# Fitting an antibody to the strand surface of a CBM20 domain-containing protein

An exposed patch of β-strands poses a mixed chemical problem. On this target, a CBM20 domain-containing protein, small hydrophobic valines lie among lysines, a glutamate and asparagines, with a loop phenylalanine nearby. A binder has to cover the nonpolar surface while giving partners to the polar groups that it takes out of water.

Target sequence: MPASGRRAGSVVTVIVAKYDVGFGNSLYIRGEGAGLSWDTSVLMKNVENDVWVWTTNEMTEGMVSFKFLINDSTEHWSSGDNLSASAGETTTVSPSF

Starting antibody Fv: VH: QVQLVQSGGGVVQPGRSLKLSCLASGYDFGITVSNWVKQRPGRGLEWIGRILQVLDTLHYNQDFKDRFTISRDKSKNTLYLQMNSLRPEDTAVYYCARSEEGEIADWGQGTLVTVSS VL: DIQMTQSPSTLSASVGDRVTITCKASENINGYLSWYQQKPGKAPKLLIYGASTLQTGVPSRFSGSGSGTDFTLTISSLQPDDFATYYCGQYYGFPRTFGQGTKVEVK

Here is the predicted structure of the unmutated complex.
Amino acid sequence: MPASGRRAGSVVTVIVAKYDVGFGNSLYIRGEGAGLSWDTSVLMKNVENDVWVWTTNEMTEGMVSFKFLINDSTEHWSSGDNLSASAGETTTVSPSF
Amino acid sequence: QVQLVQSGGGVVQPGRSLKLSCLASGYDFGITVSNWVKQRPGRGLEWIGRILQVLDTLHYNQDFKDRFTISRDKSKNTLYLQMNSLRPEDTAVYYCARSEEGEIADWGQGTLVTVSS
Amino acid sequence: DIQMTQSPSTLSASVGDRVTITCKASENINGYLSWYQQKPGKAPKLLIYGASTLQTGVPSRFSGSGSGTDFTLTISSLQPDDFATYYCGQYYGFPRTFGQGTKVEVK
């Protein structure tokens, strides 16, 4: 595929985190690109027990860089290096904390 | 507003096939979990299976996986249940339903299937 | 499979009564429990998820409690609209399973 869709319609960029944070807890995403910020979190959508989703149709090309937080706590970042996702793709990860 | 509008039921003879439809609106169909649930007359609810649409993965109740197939058409926002080799015990109301955070939350109106000779 | 057992199977009650329905799971389901109301000819309606969280639009006379394997639905003051069959369901594991139902009927 080209680096991003150039059609008037959007492409949907999807980030999926597979991680069971436990009942009553939530997964958040921070990063850079497509309106993400390293300073403020976006609550991910829990679509099933251990499946968390963030989507955007604001990317036409390029990549986002991101990590996850449990309960928007800066003491509970996902471990390892920043992850990346390409515009128009579904990126699935199983983070560790 | 979440809506699930079902169609495709009816009366069929044993051994025949039937395909049920469920039209979804008012939510992002392509990233959610869609389910089918069976309810025999005077009986409780029996989960058939689900499709986790964002990953395009299926999970079936073992009692149904040999004869029933869940599929969908994202362009039509429609969920399907293909039922093959139908038996009298398949006579039931069939519900499509959307899960939210794992729980089955929004239900269609139900489709009656009657299998009789 | 995780078996869900409801008690009682049938309950006779009057408007104004406090109604309690129990649901027991065959193993710990970590609070992944829902309660549903179903009236004849209608689809089930979600009342409570996560054992105790009230679904939007559900009257506050409904409440849920419990943990582990033992769960309770309470209707604090029964109203005419509450005569129905109630089901619990677990979404901890696969297959998803439901209790056999509790019919709440007019005394």

All structures and binding effects described here were computed, not measured, and may be mistaken. Numbering is sequential along each chain and follows no antibody scheme. Antibody residues are marked heavy or light, and all others belong to the target.

In the starting model, heavy R50 and light R96 formed salt bridges with target E48, heavy V54 and heavy L55 covered target V16, and light Y32 rested against target F23. A script chose the swaps for each candidate and applied them to the template, meaning the best design so far.

## 1. Heavy L52I + heavy L55Y + heavy G102Q + light G31W

Heavy L55, in CDR-H2, packed against target V16, K18 and T92. The other contacts were faint: heavy L52 with V47, E48 and V51, heavy G102 with V47 and E48, and light G31 with F23.

The candidate was predicted to diminish binding sharply. No reliable pose emerged, so crowding from the three enlarged side chains was only a possible explanation.

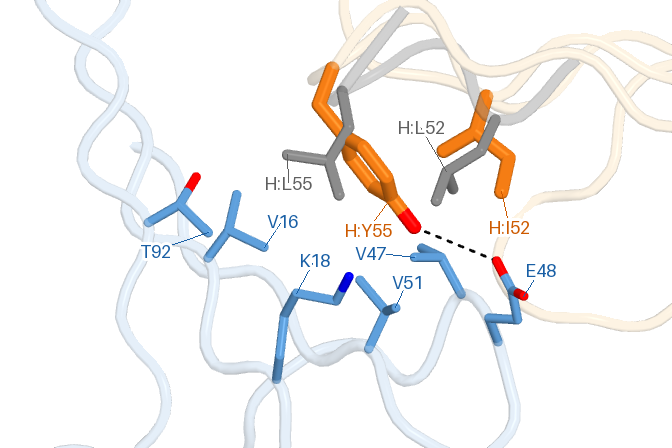
Heavy L55Y and heavy L52I near target V16, K18, V47, E48, V51 and T92, with old side chains gray, new ones orange and target residues blue. Dashes in these pictures mark polar contacts in a single prediction; a bond that most other predictions lack is treated as absent in the text.

## 2. Heavy V54N + heavy L55I + heavy G102L + light G50M

Heavy V54 and heavy L55 shared target V16, the leucine also reaching K18 and T92. Heavy G102 grazed V47 and E48, and light G50 grazed F23.

Predicted binding was greatly diminished, and the complex could not be placed with confidence. A polar asparagine may have been a poor cover for target V16, but its effect was not isolated.

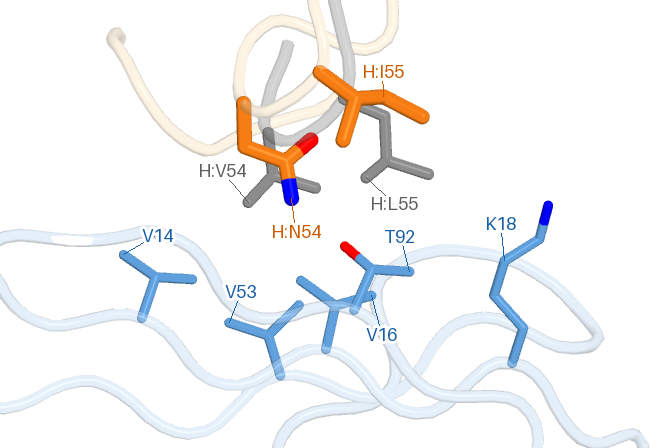
Heavy L55I and heavy V54N, laid onto the template's pose, beside target V14, V16, K18, V53 and T92.

## 3. Light Y32F + light Y91F

Each swap removed a hydroxyl. Light Y32, in CDR-L1, lay against target F23, while light Y91, in CDR-L3, just reached N49.

Together they were predicted to diminish binding. Light F32 packed against N49 instead of F23, and light F91 had no persistent contact. One or both hydroxyls may have helped to position the rings.

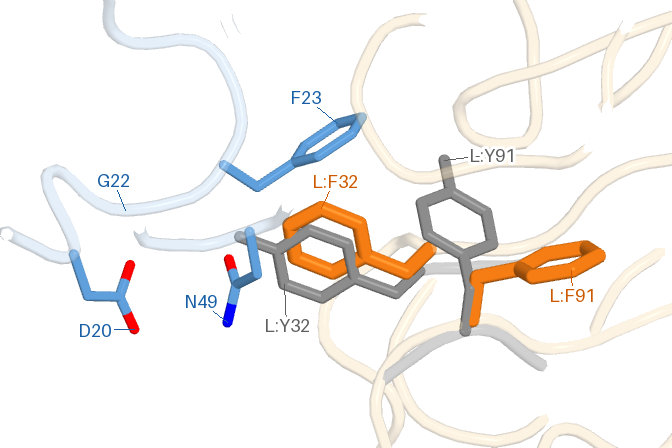
Light Y32F and light Y91F with target D20, G22, F23 and N49.

## 4. Heavy L55F + light Y32M

This pair altered two packing residues: heavy L55, on target V16, K18 and T92, and light Y32, on F23.

Modelled binding diminished steeply, with no trustworthy pose to inspect. Both replacements were hydrophobic, suggesting that nonpolar character alone was insufficient at one or both sites.

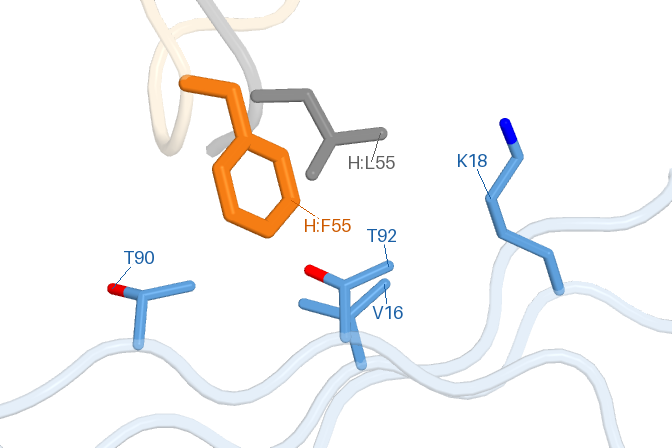
Heavy L55F, superimposed on the template's pose, with target V16, K18, T90 and T92.

## 5. Heavy E101L + heavy G102I

In CDR-H3, heavy E101 packed against target N46 and shared a backbone-to-backbone hydrogen bond with it. Heavy G102 skimmed V47 and E48.

Binding was predicted to stay about the same, and the template was kept. Heavy I102 packed against N46, E48 and N49, but heavy L101 only brushed K45 and N46. The backbone bond disappeared, as did the salt bridge from light R96 to E48. Added packing apparently just offset the lost polar interactions.

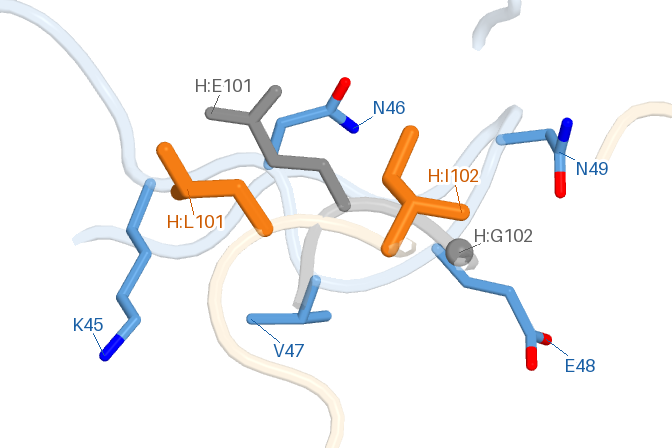
Heavy G102I and heavy E101L along target K45, N46, V47, E48 and N49.

## 6. Heavy V33D + heavy L52F + heavy V54P + light Y32D

Heavy V33 sat against target E48, heavy V54 against V16 and light Y32 against F23. Heavy L52 lightly touched V47, E48 and V51.

These swaps were predicted to diminish binding severely and gave no dependable structure. An aspartate near E48 could have been repelled, while proline could have distorted CDR-H2.

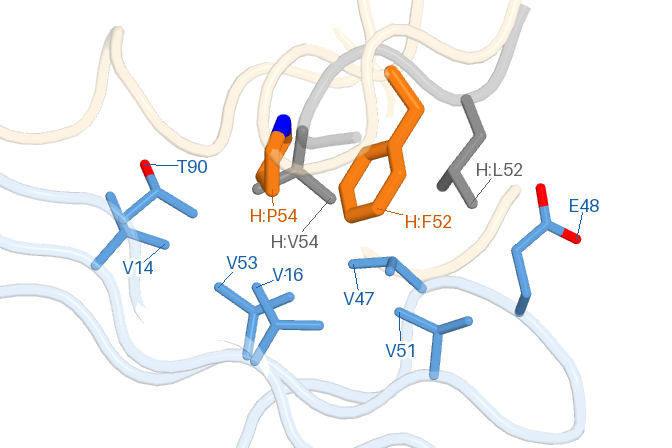
Heavy V54P and heavy L52F among target V14, V16, V47, E48, V51 and V53.

## 7. Heavy R50F + heavy E101D + heavy G102D + light Y91F

Heavy R50 paired with the charge of target E48, and heavy E101 bonded to the N46 backbone. Heavy G102 had marginal contact with V47 and E48, as light Y91 did with N49.

Computed binding was much diminished, and the pose was uncertain. Removing a positive partner of E48 while adding a carboxylate nearby plausibly made that glutamate costly to bury.

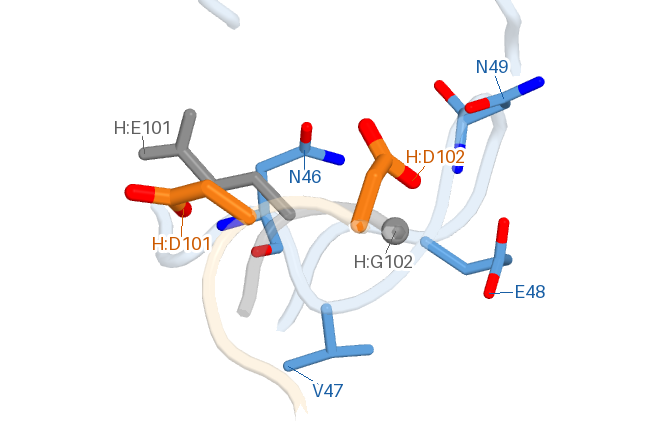
Heavy G102D and heavy E101D beside target N46, V47, E48 and N49.

## 8. Heavy L55H + light G31D + light Y91M + light F94V

Heavy L55 covered target V16, K18 and T92. Light G31, light Y91 and light F94 grazed F23, N49 and E48, respectively.

The prediction was for strongly diminished binding. Without a credible pose the cause remained open, although histidine and aspartate both added polarity near hydrophobic target residues.

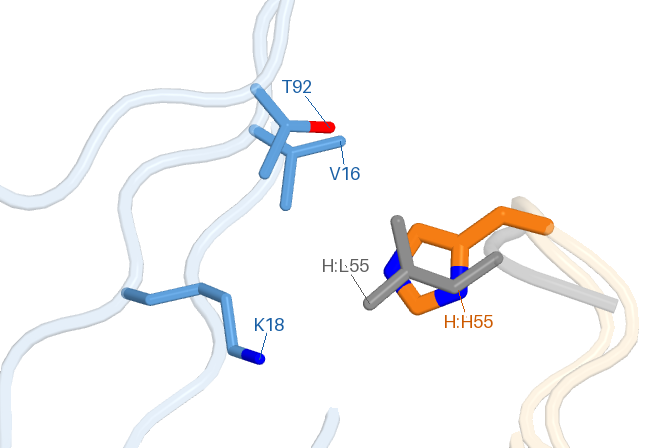
Heavy L55H with target V16, K18 and T92.

## 9. Light Y92F + light F94L

Both CDR-L3 residues made only glancing contacts, light Y92 with target N49 and light F94 with E48.

The pair was predicted to diminish binding substantially. Light F92 gained a backbone hydrogen bond to N49, which light Y32 now packed against, but light L94 lacked a stable contact. Heavy V33 lost its packing with E48, and heavy V54 with V16. Small light-chain changes may therefore have shifted how the whole antibody sat.

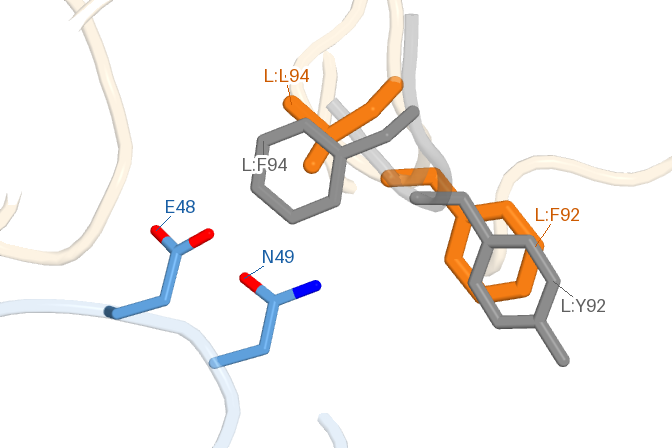
Light Y92F and light F94L near target E48 and N49.

## 10. Heavy I31A + heavy V54T + light N30L + light F94L

Heavy V54 packed against target V16. Heavy I31 just reached V47 and T55, light N30 brushed F23, and light F94 brushed E48.

Expected binding diminished by a wide margin, and no convincing arrangement was found. Threonine resembles valine in shape but might have buried a hydroxyl against V16, one of several possible causes.

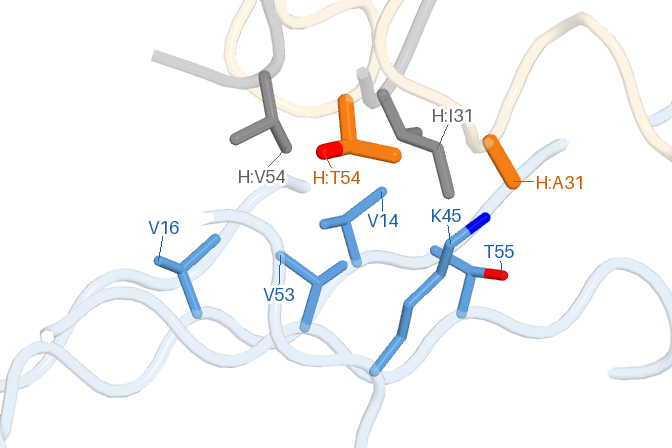
Heavy V54T and heavy I31A with target V14, V16, K45, V53 and T55.

## 11. Heavy L55A + light Y32K + light Y91I + light Y92R

Heavy L55 lay over target V16, K18 and T92, and light Y32 over F23. Light Y91 and light Y92 both skimmed N49.

The set was predicted to diminish binding drastically. The pose was unresolved, but shortening a leucine and removing three aromatic rings probably sacrificed considerable packing.

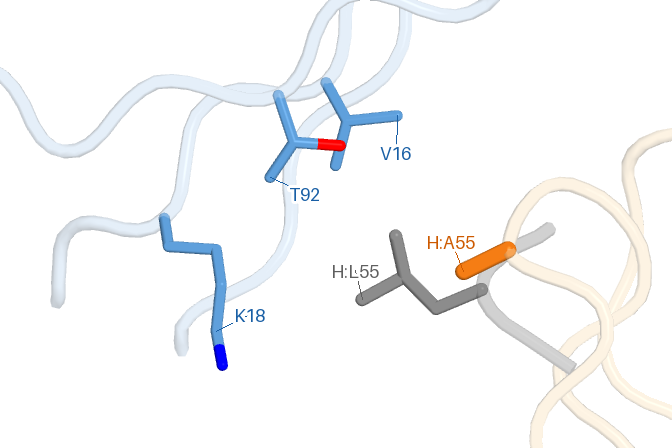
Heavy L55A beside target V16, K18 and T92.

## 12. Light Y32T + light F94M

Light Y32 rested on target F23, while light F94 made slight contact with E48.

Binding was greatly diminished in the prediction. Light T32 scarcely reached F23, and light M94 still only grazed E48. Threonine seemed too short to replace the ring, though the methionine could also have contributed.

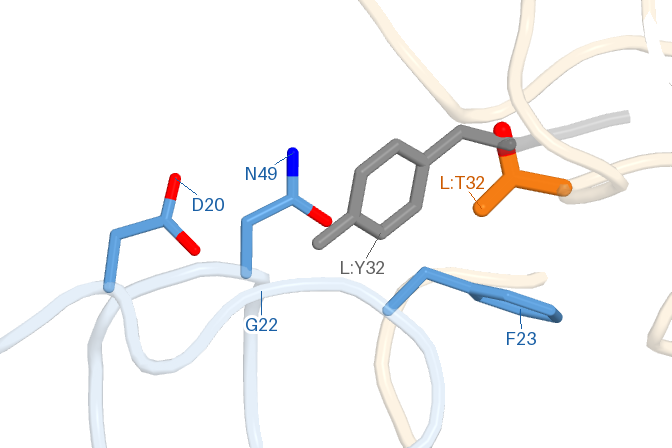
Light Y32T near target D20, G22, F23 and N49.

## 13. Heavy Q53N + heavy T57E

Neither heavy Q53 nor heavy T57, both in CDR-H2, had a lasting contact with the target.

The candidate was predicted to boost binding and became the template. Heavy E57 formed a salt bridge with target K18, heavy N53 remained unengaged, and heavy I31 gained packing against V53. The new charge pair was the likeliest explanation, since glutamate offers reach and charge that threonine lacks, but neither swap was tested alone.

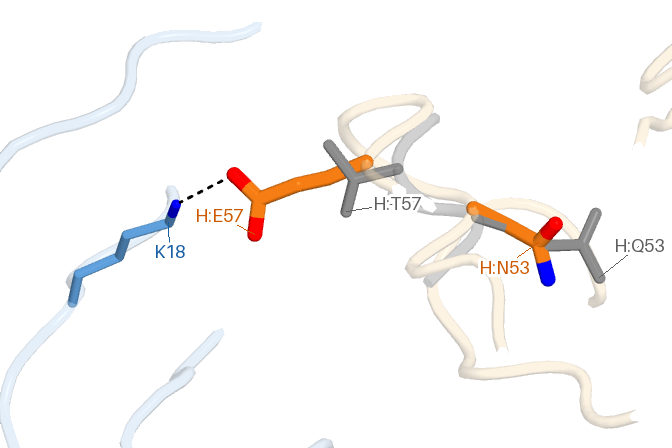
Heavy T57E and heavy Q53N with target K18.

## 14. Heavy R50N + heavy G102P

Heavy R50 held a salt bridge with target E48, and heavy G102 lightly touched V47, E48 and N49.

Predicted binding diminished, so candidate 13 remained the template. Heavy N50 made a hydrogen bond to E48, and heavy P102 packed against E48 and N49. Heavy V33 and heavy L52 gained packing with V47, while heavy E101 lost its packing with N46. A neutral hydrogen bond and extra packing apparently could not repay what was lost.

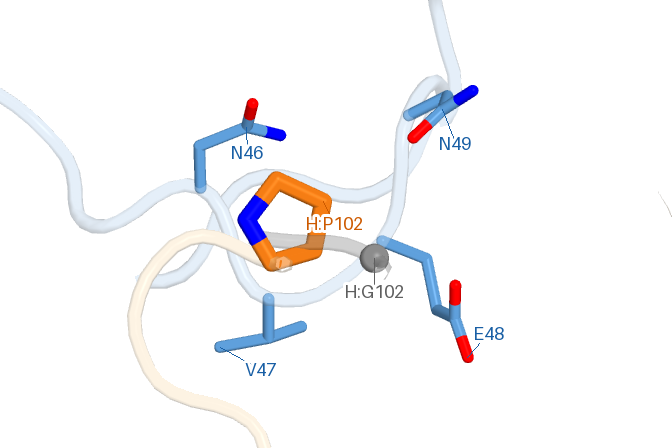
Heavy G102P alongside target N46, V47, E48 and N49.

## 15. Heavy I31H + heavy V33Y

In CDR-H1, heavy I31 now packed against target K45, V53 and T55, and heavy V33 against E48.

These swaps were predicted to diminish binding heavily, and no reliable complex was obtained. Rings may have fitted poorly where compact, branched side chains had met the strands.

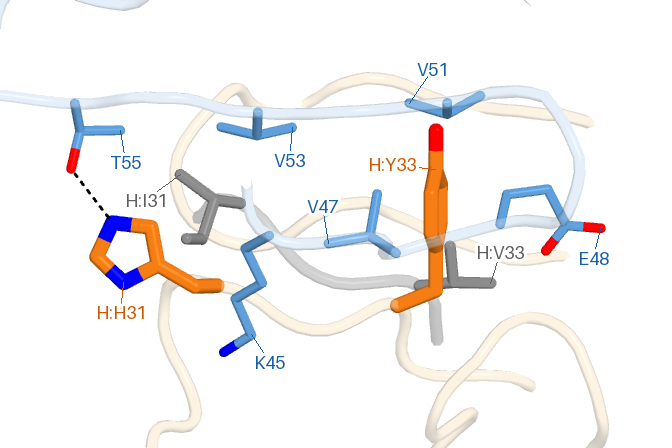
Heavy I31H and heavy V33Y among target K45, V47, E48, V51, V53 and T55.

## 16. Light N30S + light Y92K

Light N30 had only a faint contact with target F23, and light Y92 with N49.

A boost in binding was predicted, and both swaps entered the template. Light S30 packed against F23, perhaps because its smaller size allowed a closer approach. Light K92 made a backbone hydrogen bond to N49. Phenylalanine had made such a bond in candidate 9, so it neither required lysine nor guaranteed a gain.

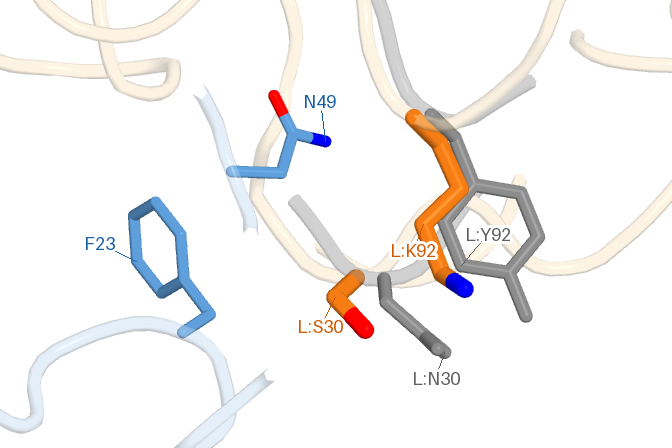
Light Y92K and light N30S with target F23 and N49.

## 17. Heavy T32S + heavy D56N + heavy L58T + heavy E101G

Heavy T32, heavy D56 and heavy L58 had no consistent target contacts. Heavy E101 packed against N46 but lacked its original backbone bond in this template.

The combination was predicted to boost binding, and all four swaps were carried forward. Heavy G101 restored the backbone-to-backbone bond with N46, while the other three stayed unengaged. Heavy R50 gained packing with E48, and light R96 hydrogen-bonded to N49, which light Y32 no longer packed against. Glycine's flexibility may have helped the loop settle, although the credit belonged to the set.

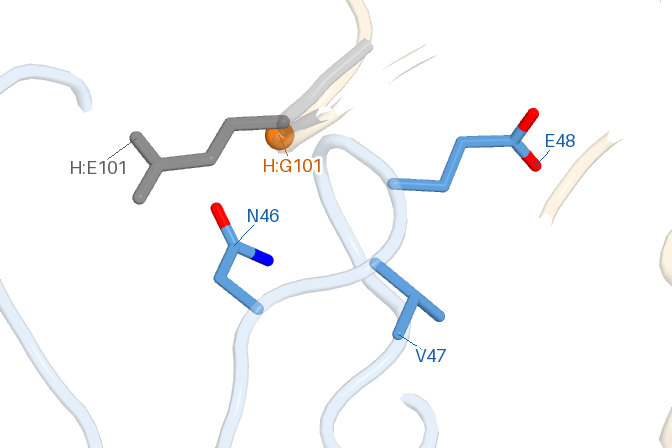
Heavy E101G beside target N46, V47 and E48.

## 18. Heavy V33A + heavy L55F + heavy S99F + light F94K

Here heavy V33 packed against target V47 and heavy L55 against V16. Heavy S99 grazed V47, and light F94 grazed E48.

Modelled binding diminished sharply, leaving the template unchanged. Heavy F55 covered V16, K18 and T92, and heavy G101 gained a backbone bond with V47. However, heavy A33 and heavy F99 only skimmed V47, as light K94 did E48. Heavy R50 lost packing with E48 and heavy L52 with V51, heavy I31 traded K45 for T55, and heavy R98 came near the like charge of K45. Scattered losses and repulsion probably outweighed the local gains.

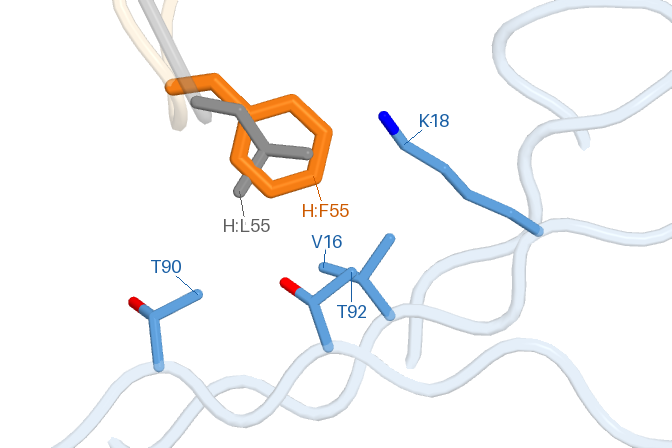
Heavy L55F with target V16, K18, T90 and T92.

## The resulting design

Candidate 17 was the best overall, with a confidently modelled interface and a large predicted boost in binding over the start. It carried heavy T32S + Q53N + D56N + T57E + L58T + E101G and light N30S + Y92K.

Final antibody Fv: VH: QVQLVQSGGGVVQPGRSLKLSCLASGYDFGISVSNWVKQRPGRGLEWIGRILNVLNETHYNQDFKDRFTISRDKSKNTLYLQMNSLRPEDTAVYYCARSEGGEIADWGQGTLVTVSS VL: DIQMTQSPSTLSASVGDRVTITCKASENISGYLSWYQQKPGKAPKLLIYGASTLQTGVPSRFSGSGSGTDFTLTISSLQPDDFATYYCGQYKGFPRTFGQGTKVEVK

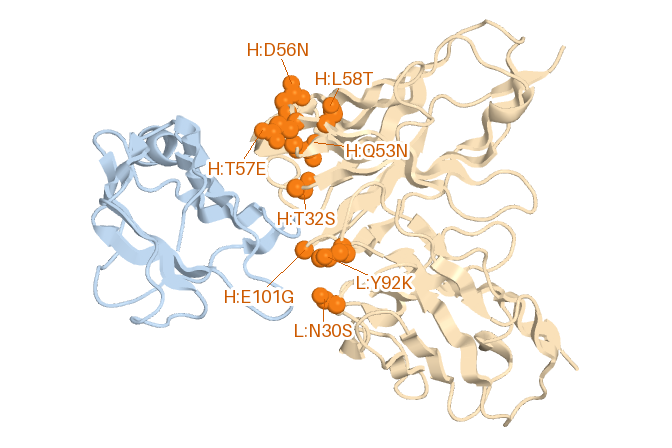
The whole final complex, with the target pale blue, the antibody pale orange and side chains that differ from the start as orange spheres.

## What this target wanted from a binder

The predictions favored complementary charges: arginines at heavy 50 and light 96 for target E48, and glutamate at heavy 57 for target K18. They also favored backbone hydrogen bonds, from glycine at heavy 101 to target N46 and from light Y91 and light K92 to target N49.

Over the strands, the preferred side chains were branched and aliphatic. Heavy I31 met target K45 and V53, heavy V33 met V47, heavy L52 met V51, and heavy V54 and heavy L55 shared V16. At target F23, the models favored tyrosine at light 32, which in the final design both packed against it and hydrogen-bonded to its backbone.

The predictions argued against removing the positive charge at heavy 50, adding aspartates near target E48, or putting rings or polar groups in place of the aliphatic contacts. Every candidate that replaced light F94 also fared much worse, despite that residue's slight contact. Because swaps came in groups, these were patterns and not verdicts on single residues. The predicted gains came from keeping the hydrophobic contacts and salt bridges while adjusting the residues around them.